# Strand Pairing and Side-Chain Fit on a YCII-Related Domain

The target is a YCII-related domain-containing protein from Galactobacter valiniphilus, and the sequence shown may be one domain of it. The binder is a minibinder of 65 residues.

Target sequence: MSGTLERGGAAVKSSMNPARSASESAEFVRTPGKRPGRSRRSAAGNAGASGSTRPRPFRRLARPAQRHPAPSCASNVARATRLGAMSVFRVDYLYADDSAPARDEVRPTHRAWLAALDGSEASGGVKLIAAGPIGSEEAMLLFEAAIAEDVSEQLQKDPFNEAGVIDLVTVRAWNPVTGELAHYA

Starting design: MRYRFRLELRRRRRGGSFVSVRVEDENGNVVIVMKRLPDPDEVEEYFEEAAERAIEELERFEESL

In silico complex, binder last:
Amino acid sequence: MSGTLERGGAAVKSSMNPARSASESAEFVRTPGKRPGRSRRSAAGNAGASGSTRPRPFRRLARPAQRHPAPSCASNVARATRLGAMSVFRVDYLYADDSAPARDEVRPTHRAWLAALDGSEASGGVKLIAAGPIGSEEAMLLFEAAIAEDVSEQLQKDPFNEAGVIDLVTVRAWNPVTGELAHYA
Amino acid sequence: MRYRFRLELRRRRRGGSFVSVRVEDENGNVVIVMKRLPDPDEVEEYFEEAAERAIEELERFEESL
């Protein structure tokens, strides 16, 4: 199991049911010792080894539940307040090939969704600063949020995602030290 | 570099499934690769490909710093 990590870096715990319902997700951390392409092992010793050698993979992994460390609640809040500040995140979309007609159809709904991102709790704390297309196959968006995870969670709710028109999304912190947006720095 | 991976599977109202693979590096950069998968048997292979693509993008960001 973990052996497969060496290649994709993240052998998915097949226990995730791809079929369903709601968004299901699992998270895990990969260390450099497990190079995606080869790792000749890394696992071999490590943590991994499964069935082939053994699928512990992540067994203990998708353990949000393993937040046995009592402080996990505190950490969630602390993560948002520990910085005491919001940051700006630059998001880039790459659209799927031949998606323009579908995007035209969904765009009004997509723009209404964007306009509702006002930084409130209903928006997951994410506020839209600006958004616009780059050419015919990309877009750039700017958001204010406490951490990148808040942004990526909201992006999964974009109507464009429901329509399947986005191939790749990147989220990067961006510090606008100069210019009209410098008050966000 | 350590990466954090997240696989999300979602069923569409009209059938089919979306699979997204989210990879975050230690600098907080995130790449999400998405694909509609009509065949759940392809999820593991897709995950490996998507994770590799995401790591390549993340490495490119590091080089530009």
């Amino acid at each position: 199991m973990s052996g497969t990590l060496e290649r994709g870096g993240a052998a998915v715990k097949s226990s995730m049911n791809p079929a369903r319902s709601a968004s299901e997700s699992a998270e895990f951390v990969r260390t450099p010792g497990k190079r995606p392409g080869r790792s000749r092992r890394s696992a071999a010793g490590n943590a991994g080894a499964s069935g082939s050698t053994r699928p512990r993979p992540f067994r203990r992994l998708a353990r949000p539940a393993q937040r046995h460390p009592a402080p996990s609640c505190a950490s969630n809040v602390a993560r948002a307040t520990r910085l005491g500040a919001m940051s700006v995140f630059r998001v880039d979309y790459l659209y799927a090939d031949d998606s323009a007609p579908a995007r035209d159809e969904v765009r009004p709904t997509h723009r209404a969704w964007l306009a509702a991102l006002d930084g409130s709790e209903a928006s997951g704390g994410v506020k839209l600063i600006a958004a616009g297309p780059i050419g015919s196959e990309e877009a750039m968006l700017l958001f204010e949020a406490a951490i990148a995870e808040d942004v990526s969670e909201q992006l999964q709710k974009d109507p464009f995602n429901e329509a399947g028109v986005i191939d790749l999304v990147t989220v990067r912190a961006w510090n606008p030290v100069t210019g009209e947006l410098a008050h966000y720095a | 570099m350590r990466y954090r991976f997240r696989l999300e599977l979602r069923r569409r109202r009209r059938g089919g499934s979306f699979v997204s693979v989210r990879v975050e590096d230690e600098n907080g950069n995130v790449v999400i690769v998405m694909k509609r998968l009509p065949d759940p048997d392809e999820v593991e292979e897709y995950f490996e490909e998507a994770a590799e693509r995401a790591i390549e993008e993340l490495e490119r960001f590091e080089e530009s710093l």

Every structure and every verdict on binding below is computed; none is measured.

## The site and the starting interface

The modelled binder lies against two target strands, one running through Glu24 to Arg30 and the other through Asp167 to Ala173, with a target helix around Ala148 to Gln156 close by.

Binder strand 1 pairs with the first target strand: Tyr3 and Phe5 make backbone hydrogen bonds with target Arg30 and Phe28, and binder Arg6 forms salt bridges with target Glu27 and Glu149. Binder strand 3 pairs with the second: Val30, Ile32 and Met34 make backbone hydrogen bonds with target Val171, Val169 and Asp167. From the binder's helix, Phe47 packs against target Phe28, and Phe61 against target Thr170 and Arg172.

## Trial 1: E48R and F61Y

E48R with F61Y is likely, relative to the starting design, strongly detrimental to binding the target. Both positions are on the binder's helix. Residue 48 has no steady target contact as Glu or as Arg. Phe61 packs on target Thr170 and Arg172, and Tyr61 loses both contacts. Elsewhere, binder Arg6 loses its salt bridge with target Glu149, while binder Arg36 gains contact with target Gly164. The lost aromatic packing may contribute, but the two mutations are not separated. The starting design remains the working design.

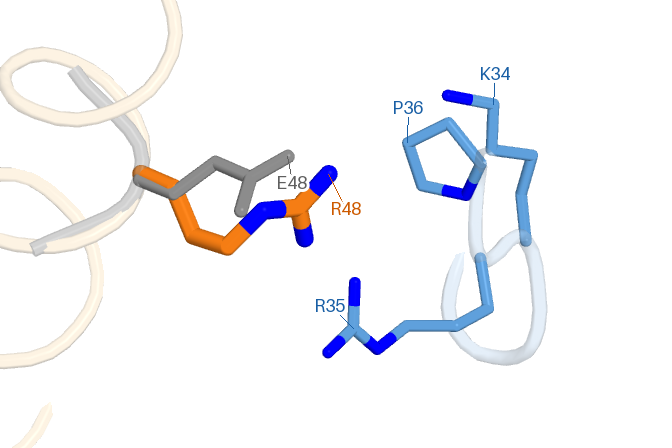
Close-up of E48R with target residues Lys34, Arg35 and Pro36, the old side chain in gray, the new one in orange and the target's residues in blue, with the old binder laid onto the new pose. Here and below, any dashes link polar atoms that lie close in one sampled model; the text counts only contacts that most of the models share.

## Trial 2: R13P

With R13P tried on the working design, binding to the target drops, per model. Arg13 sits in a loop, where it only grazes target Glu162; Pro13 has no steady contact. The neighboring binder Arg12 picks up a salt bridge with Glu162, and binder Glu48 forms one with target Arg7. These gains sit oddly with the predicted decline, so the contacts do not explain it. The working design is unchanged.

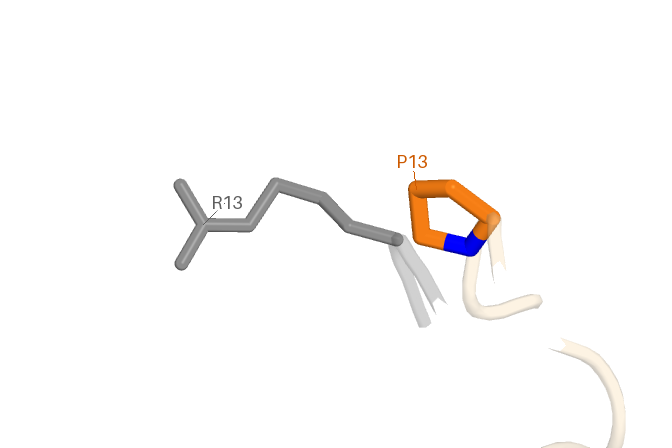
Close-up of R13P, with the old binder laid onto the new pose and no target residue close enough to be drawn.

## Trial 3: R4F

It is R4F whose consequences for binding are modelled here: against the working design, binding holds at about the same level. Position 4 is in binder strand 1. Arg4 makes only a glancing contact with target Phe28, whereas Phe4 packs against target Val29. Binder Arg10 also comes to rest against target Ser23. The new contact joins two hydrophobic side chains, yet it brings no predicted gain, and the contacts do not say why. R4F is not carried forward.

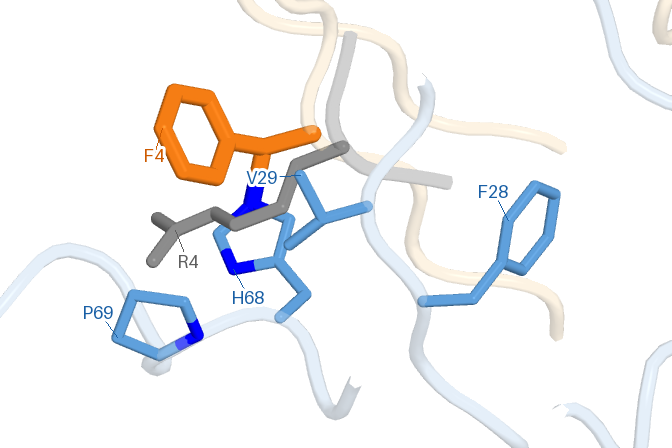
Close-up of R4F with target residues Phe28, Val29, His68 and Pro69, the old binder laid onto the new pose.

## Trial 4: E48L

E48L is likely, relative to the working design, roughly neutral for binding the target. Glu48 has no steady contact, and Leu48 manages only a slight touch on target Glu6. The pose shifts, and binder Arg6 loses its salt bridge with target Glu27. A negative charge at position 48 therefore seems dispensable in this pose, though that is an inference. Glu48 stays in the working design.

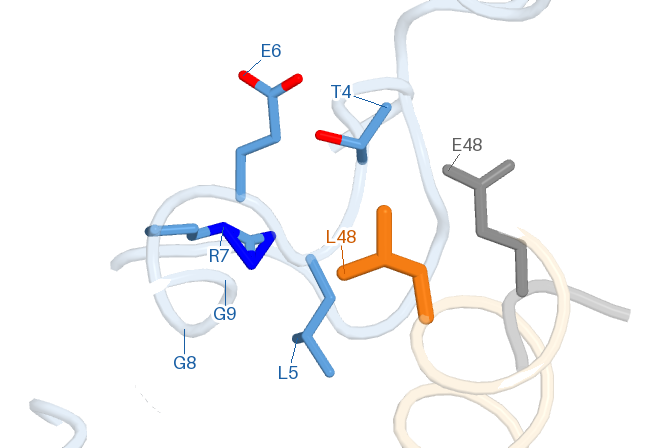
Close-up of E48L with target residues Thr4 to Gly9.

## Trial 5: R10Y, N29E and I32P

With R10Y, N29E and I32P tried together on the working design, binding to the target drops sharply, per model. Before the change, the Arg10 side chain hydrogen-bonds to the backbone of target Gln156, Asn29 packs on target Arg172, and Ile32 both packs on target Val169 and pairs with it through the backbone. The variant has no reliably predicted placement on the target, so its new contacts cannot be read. Proline is generally a poor fit inside a strand, which may matter at position 32, but the trial does not isolate it. The working design stands.

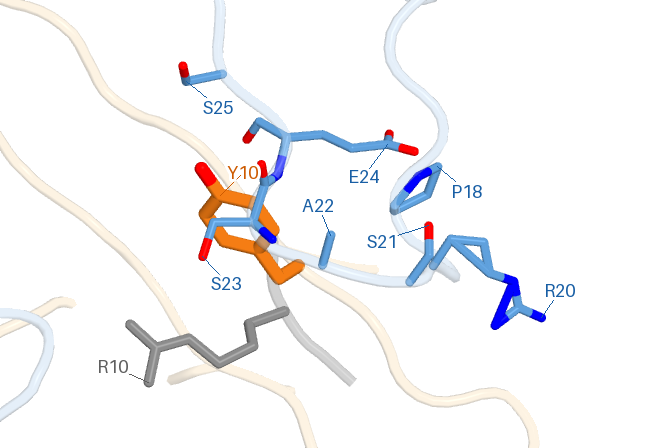
Close-up of R10Y with target residues Pro18 and Arg20 to Ser25, the variant laid onto the earlier design's pose.

## Trial 6: F5Y, L7F and E48H

It is the trio F5Y, L7F and E48H whose consequences for binding are modelled here: binding worsens against the working design. Tyr5 keeps Phe5's packing on target Phe28 and Arg30, along with the backbone hydrogen bond to Phe28. Leu7 touches target Glu24, Ser25 and Ala26 only lightly; Phe7 packs on Phe28 and gains a backbone hydrogen bond with Ala26. His48, like Glu48, has no steady contact. The listed contacts look no poorer than before, so they leave the decline unexplained. None of the three is kept.

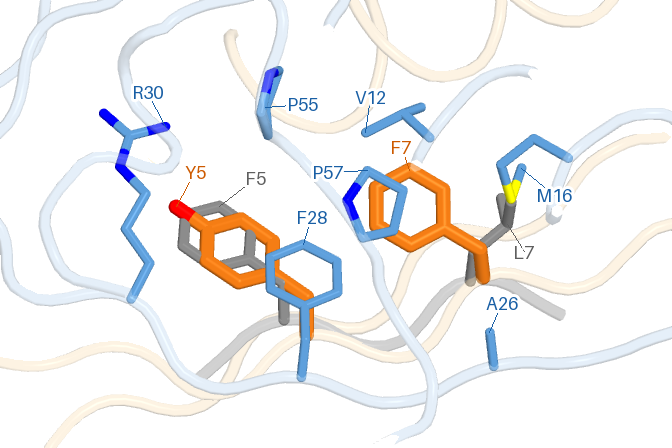
Close-up of F5Y and L7F with target residues Val12, Met16, Ala26, Phe28, Arg30, Pro55 and Pro57.

## Trial 7: R6K and M34N

R6K with M34N is likely, relative to the working design, beneficial for binding the target. Lys6 gives up Arg6's salt bridges with target Glu27 and Glu149 but still packs on Ser25 and Glu27. Met34, in strand 3, packs on target Asn161, Ile166 and Val169. Asn34 replaces that packing with a hydrogen bond to Asn161 and one from its side chain to the backbone of Ile166, while the backbone pairing with Asp167 survives. A polar side chain plausibly suits these hydrogen-bonding partners, although the credit belongs to the pair. Both mutations enter the working design.

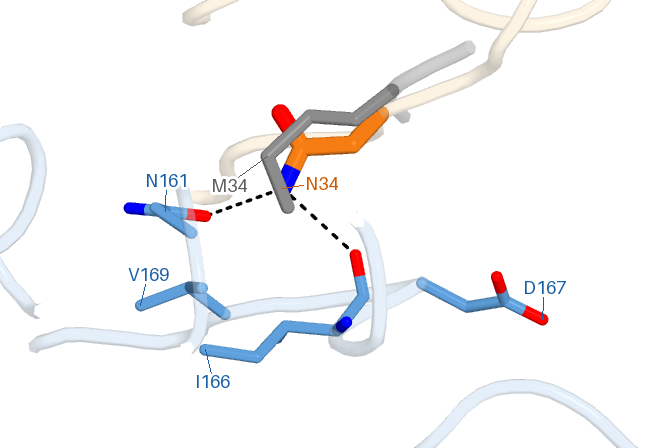
Close-up of M34N with target residues Asn161, Ile166, Asp167 and Val169.

## Trial 8: E48D and F61W

With E48D and F61W tried on the new working design, binding to the target drops, per model. Glu48 now lightly touches target Arg35 and Arg38; the shorter Asp48 has no steady contact. Trp61 still packs on target Thr170 and Arg172, as Phe61 does. Binder Lys6 loses its packing on target Glu27, while the binder Arg10 side chain gains a hydrogen bond to the backbone of Gln156. Losing reach toward the arginines may play a part, but this pair cannot assign blame. The working design is unchanged.

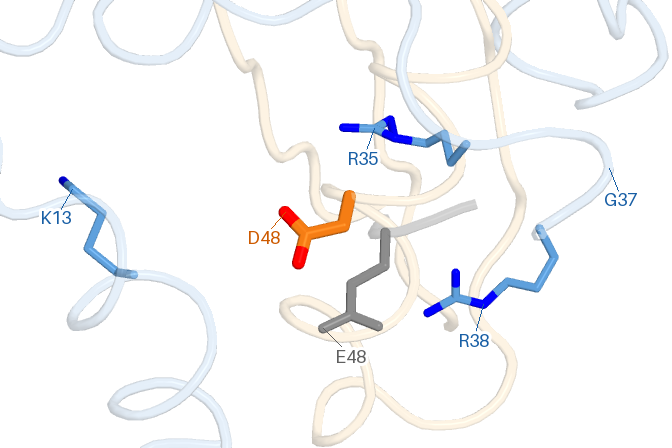
Close-up of E48D with target residues Lys13, Arg35, Gly37 and Arg38.

## Trial 9: F5M, L9Y and E44L

It is the trio F5M, L9Y and E44L whose consequences for binding are modelled here: binding holds at about the level of the working design. Met5 keeps the packing on target Phe28 but loses Arg30 and the backbone hydrogen bond to Phe28. Tyr9 still packs on target Pro18 but loses the backbone hydrogen bond with target Glu24. Leu44 gives up Glu44's contact with target Lys13. With so many contacts lost, a steady prediction is surprising, and the contacts do not account for it. The trio is set aside.

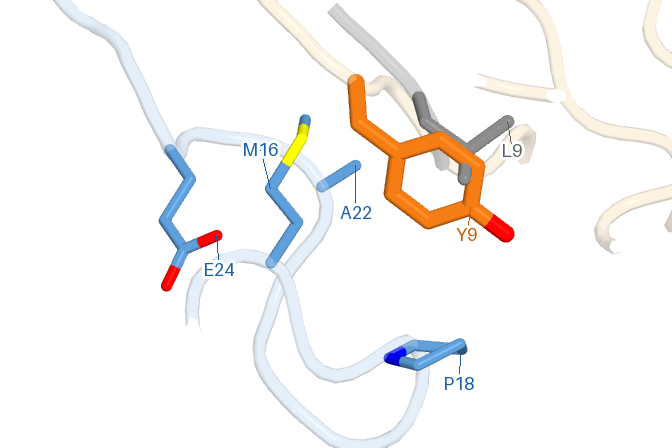
Close-up of L9Y with target residues Met16, Pro18, Ala22 and Glu24.

## Trial 10: F61W

F61W alone is likely, relative to the working design, detrimental to binding the target. Both Phe61 and Trp61 pack on target Thr170 and Arg172, so the listed contacts do not distinguish them. Tryptophan's greater bulk may fit less well, but that is only an inference. The result makes F61W a plausible contributor to the decline seen when it is paired with E48D. Phe61 stays.

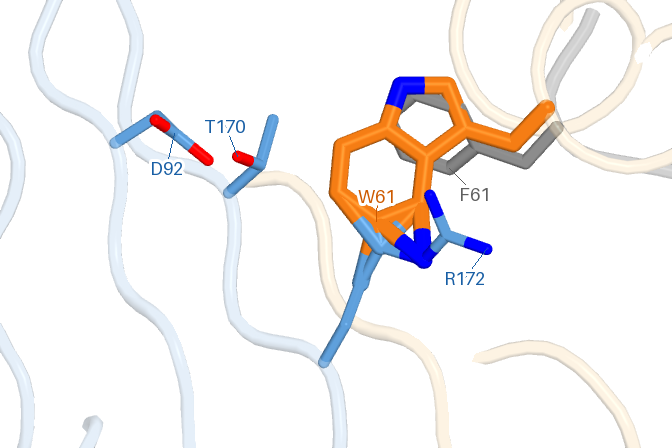
Close-up of F61W with target residues Asp92, Thr170 and Arg172, the old binder laid onto the new pose.

## Trial 11: V30A and F47H

With V30A and F47H tried on the working design, binding to the target drops, per model. Ala30 keeps Val30's packing on target Val171 and its backbone hydrogen bond there. His47, by contrast, loses Phe47's packing on target Phe28. Backbone hydrogen bonds from binder Phe5 to target Phe28 and from binder Leu7 to target Ala26 also disappear, despite a new salt bridge between binder Arg22 and target Glu153. Histidine is more polar than phenylalanine and may suit an aromatic neighbor less well, though the mutations are not separated. Neither is kept.

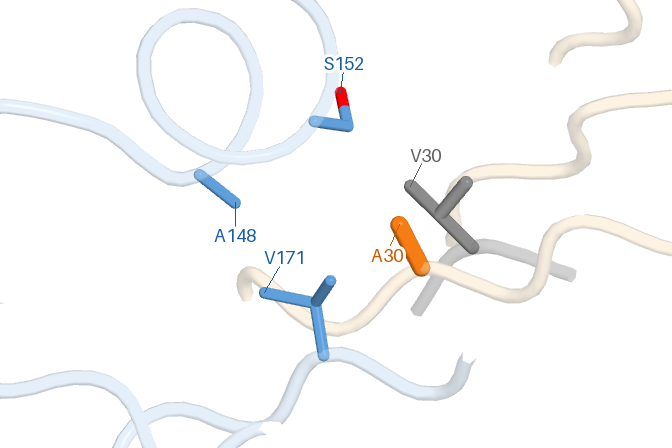
Close-up of V30A with target residues Ala148, Ser152 and Val171.

## Trial 12: E48I

It is E48I whose consequences for binding are modelled here: binding holds, about level with the working design. Glu48's light touch on target Arg35 and Arg38 gives way to Ile48 packing on target Pro57. At the same time, binder Lys6 loses target Glu27, Leu9 loses its backbone hydrogen bond with target Glu24, and Ser20 loses its hydrogen bond to target Gln156. The new hydrophobic contact may offset these losses. Glu48 remains.

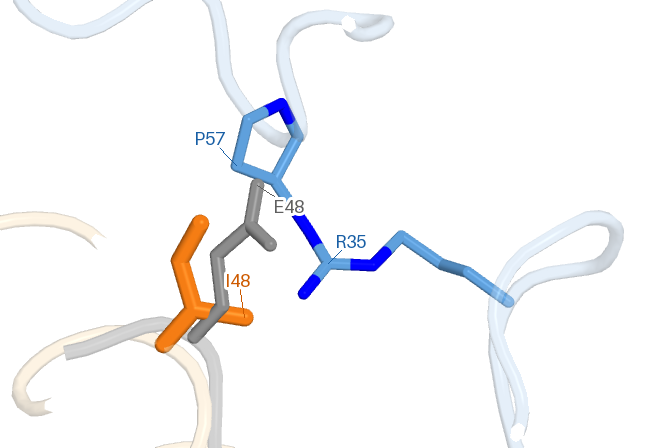
Close-up of E48I with target residues Arg35 and Pro57, the old binder laid onto the new pose.

## Trial 13: N27L

N27L is likely, relative to the working design, beneficial for binding the target. Position 27 is in a binder loop, and neither Asn27 nor Leu27 has a steady target contact. The pose shifts around it: binder Arg10 gains a hydrogen bond to target Gln156 and Asn34 packs on target Asp167, but Asn34 loses its hydrogen bond to Asn161 and Val31 its packing on target Leu168. This mixed exchange does not explain the improvement. N27L joins the working design.

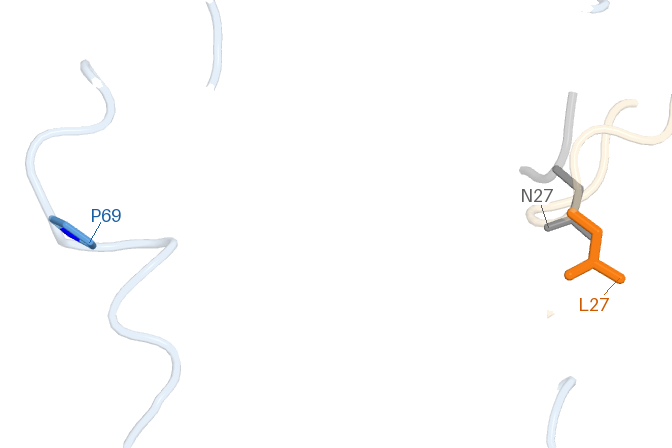
Close-up of N27L with target residue Pro69.

## Trial 14: L9I, R11P and V30I

With L9I, R11P and V30I tried on the working design, binding to the target rises, per model. Ile9 keeps the backbone hydrogen bond with target Glu24 and packs on target Met16. Pro11 trades Arg11's faint contact with target Pro18 and Ser21 for packing on Ala22. Ile30 keeps Val30's contacts with target Val171 and also packs on Ala148 and Ser152. Isoleucine is larger than valine, which may explain that wider contact. Binder Glu48 now forms a salt bridge with target Arg30. All three mutations are carried forward, with credit shared.

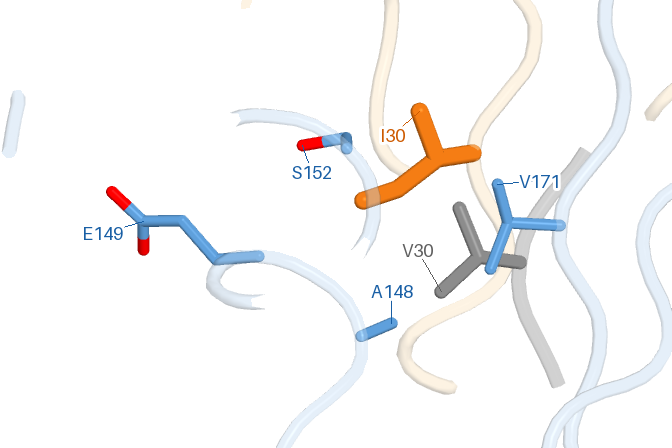
Close-up of V30I with target residues Ala148, Glu149, Ser152 and Val171.

## Trial 15: L7W and E48W

It is the pair L7W and E48W whose consequences for binding are modelled here: binding holds, roughly matching the working design. Trp7 keeps target Met16 and adds packing on Glu24 and Ser25, while its backbone hydrogen bond moves from Ala26 to Glu24. Trp48 gives up the salt bridge with target Arg30 and packs on target Leu5, Glu6 and Arg7 instead. The added aromatic surface may simply balance the lost charge pairing. The pair is not adopted.

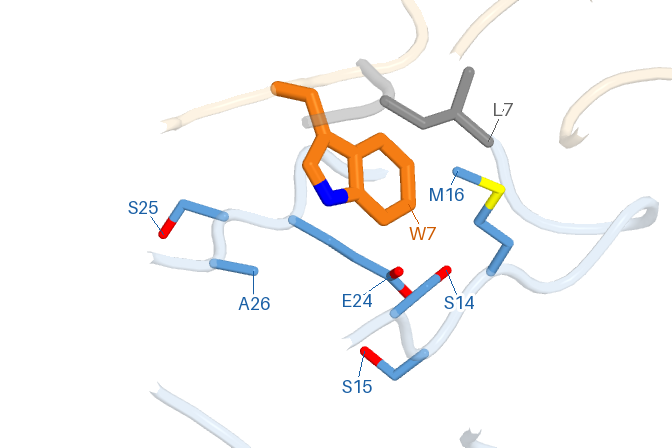
Close-up of L7W with target residues Ser14, Ser15, Met16, Glu24, Ser25 and Ala26.

## Trial 16: K6P and E62R

K6P with E62R is likely, relative to the working design, strongly detrimental to binding the target. Lys6 packs on target Glu27, and Pro6 has no steady contact. Residue 62, on the helix, has none before or after. The side chains of binder Arg10 and Arg36 also lose hydrogen bonds to the backbone of target Asn161 and Gly164. Removing lysine's positive charge beside Glu27 may hurt, but the pair leaves the cause open. The working design is unchanged.

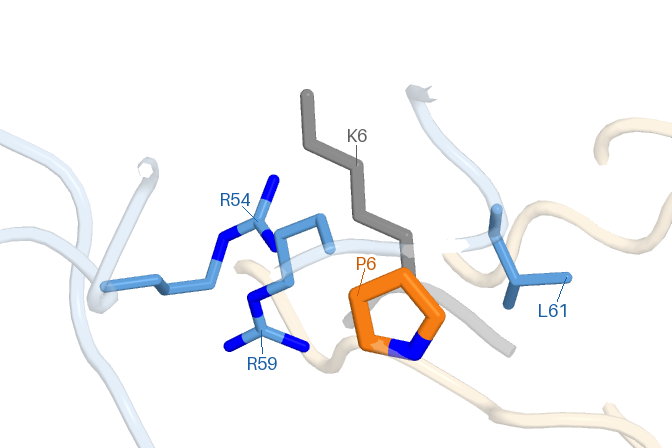
Close-up of K6P with target residues Arg54, Arg59 and Leu61, the old binder laid onto the new pose.

## The overall best design

The best design is the one reached with L9I, R11P and V30I, which also carries R6K, M34N and N27L. It is predicted to bind far better than the starting design.

Final design: MRYRFKLEIRPRRRGGSFVSVRVEDELGNIVIVNKRLPDPDEVEEYFEEAAERAIEELERFEESL

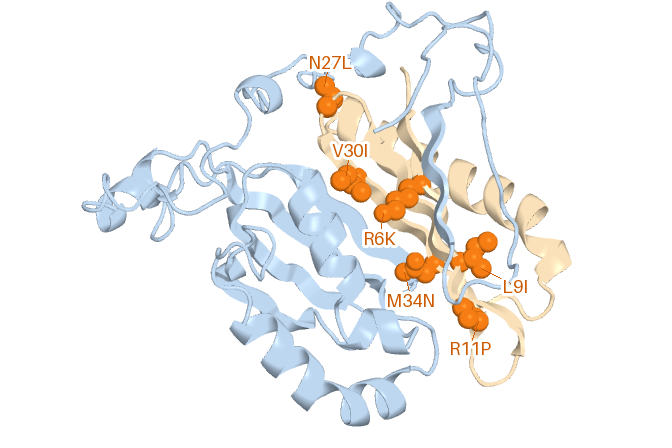
The whole final complex, with the target in pale blue, the binder in pale orange and the side chains that differ from the start as orange spheres.

## What this target wants from a binder

The predictions favor a binder that pairs with both target strands. In the best design, binder residues 3, 5, 7 and 9 make backbone hydrogen bonds along the first, and residues 30, 32 and 34 along the second. Side chains then refine the fit.

At position 30, a branched hydrophobic residue looks suitable: isoleucine reaches target Ala148, Ser152 and Val171, although it is tested only alongside other mutations. Isoleucine at 9 belongs to the same favorable set. At 34, asparagine suits the polar surroundings of target Ile166 and Asp167, with the credit shared with lysine at 6. That lysine lies beside target Glu27, where a positive charge makes sense.

On the helix, phenylalanine at 61 is the safest choice: tryptophan alone is predicted to weaken binding, and tyrosine appears only in a losing pair. Phenylalanine at 47 packs on target Phe28, and histidine there also appears only in a losing pair. Position 48 is more tolerant, since leucine and isoleucine each hold binding about level, but glutamate can pair with target Arg30 in the best design.

Proline calls for care. It is predicted to hurt alone at 13 and appears in strongly losing combinations at 6 and 32, yet it belongs to a favorable set at 11. Leucine at 27 is a reminder that a residue without direct contact can still matter, for reasons the model does not reveal.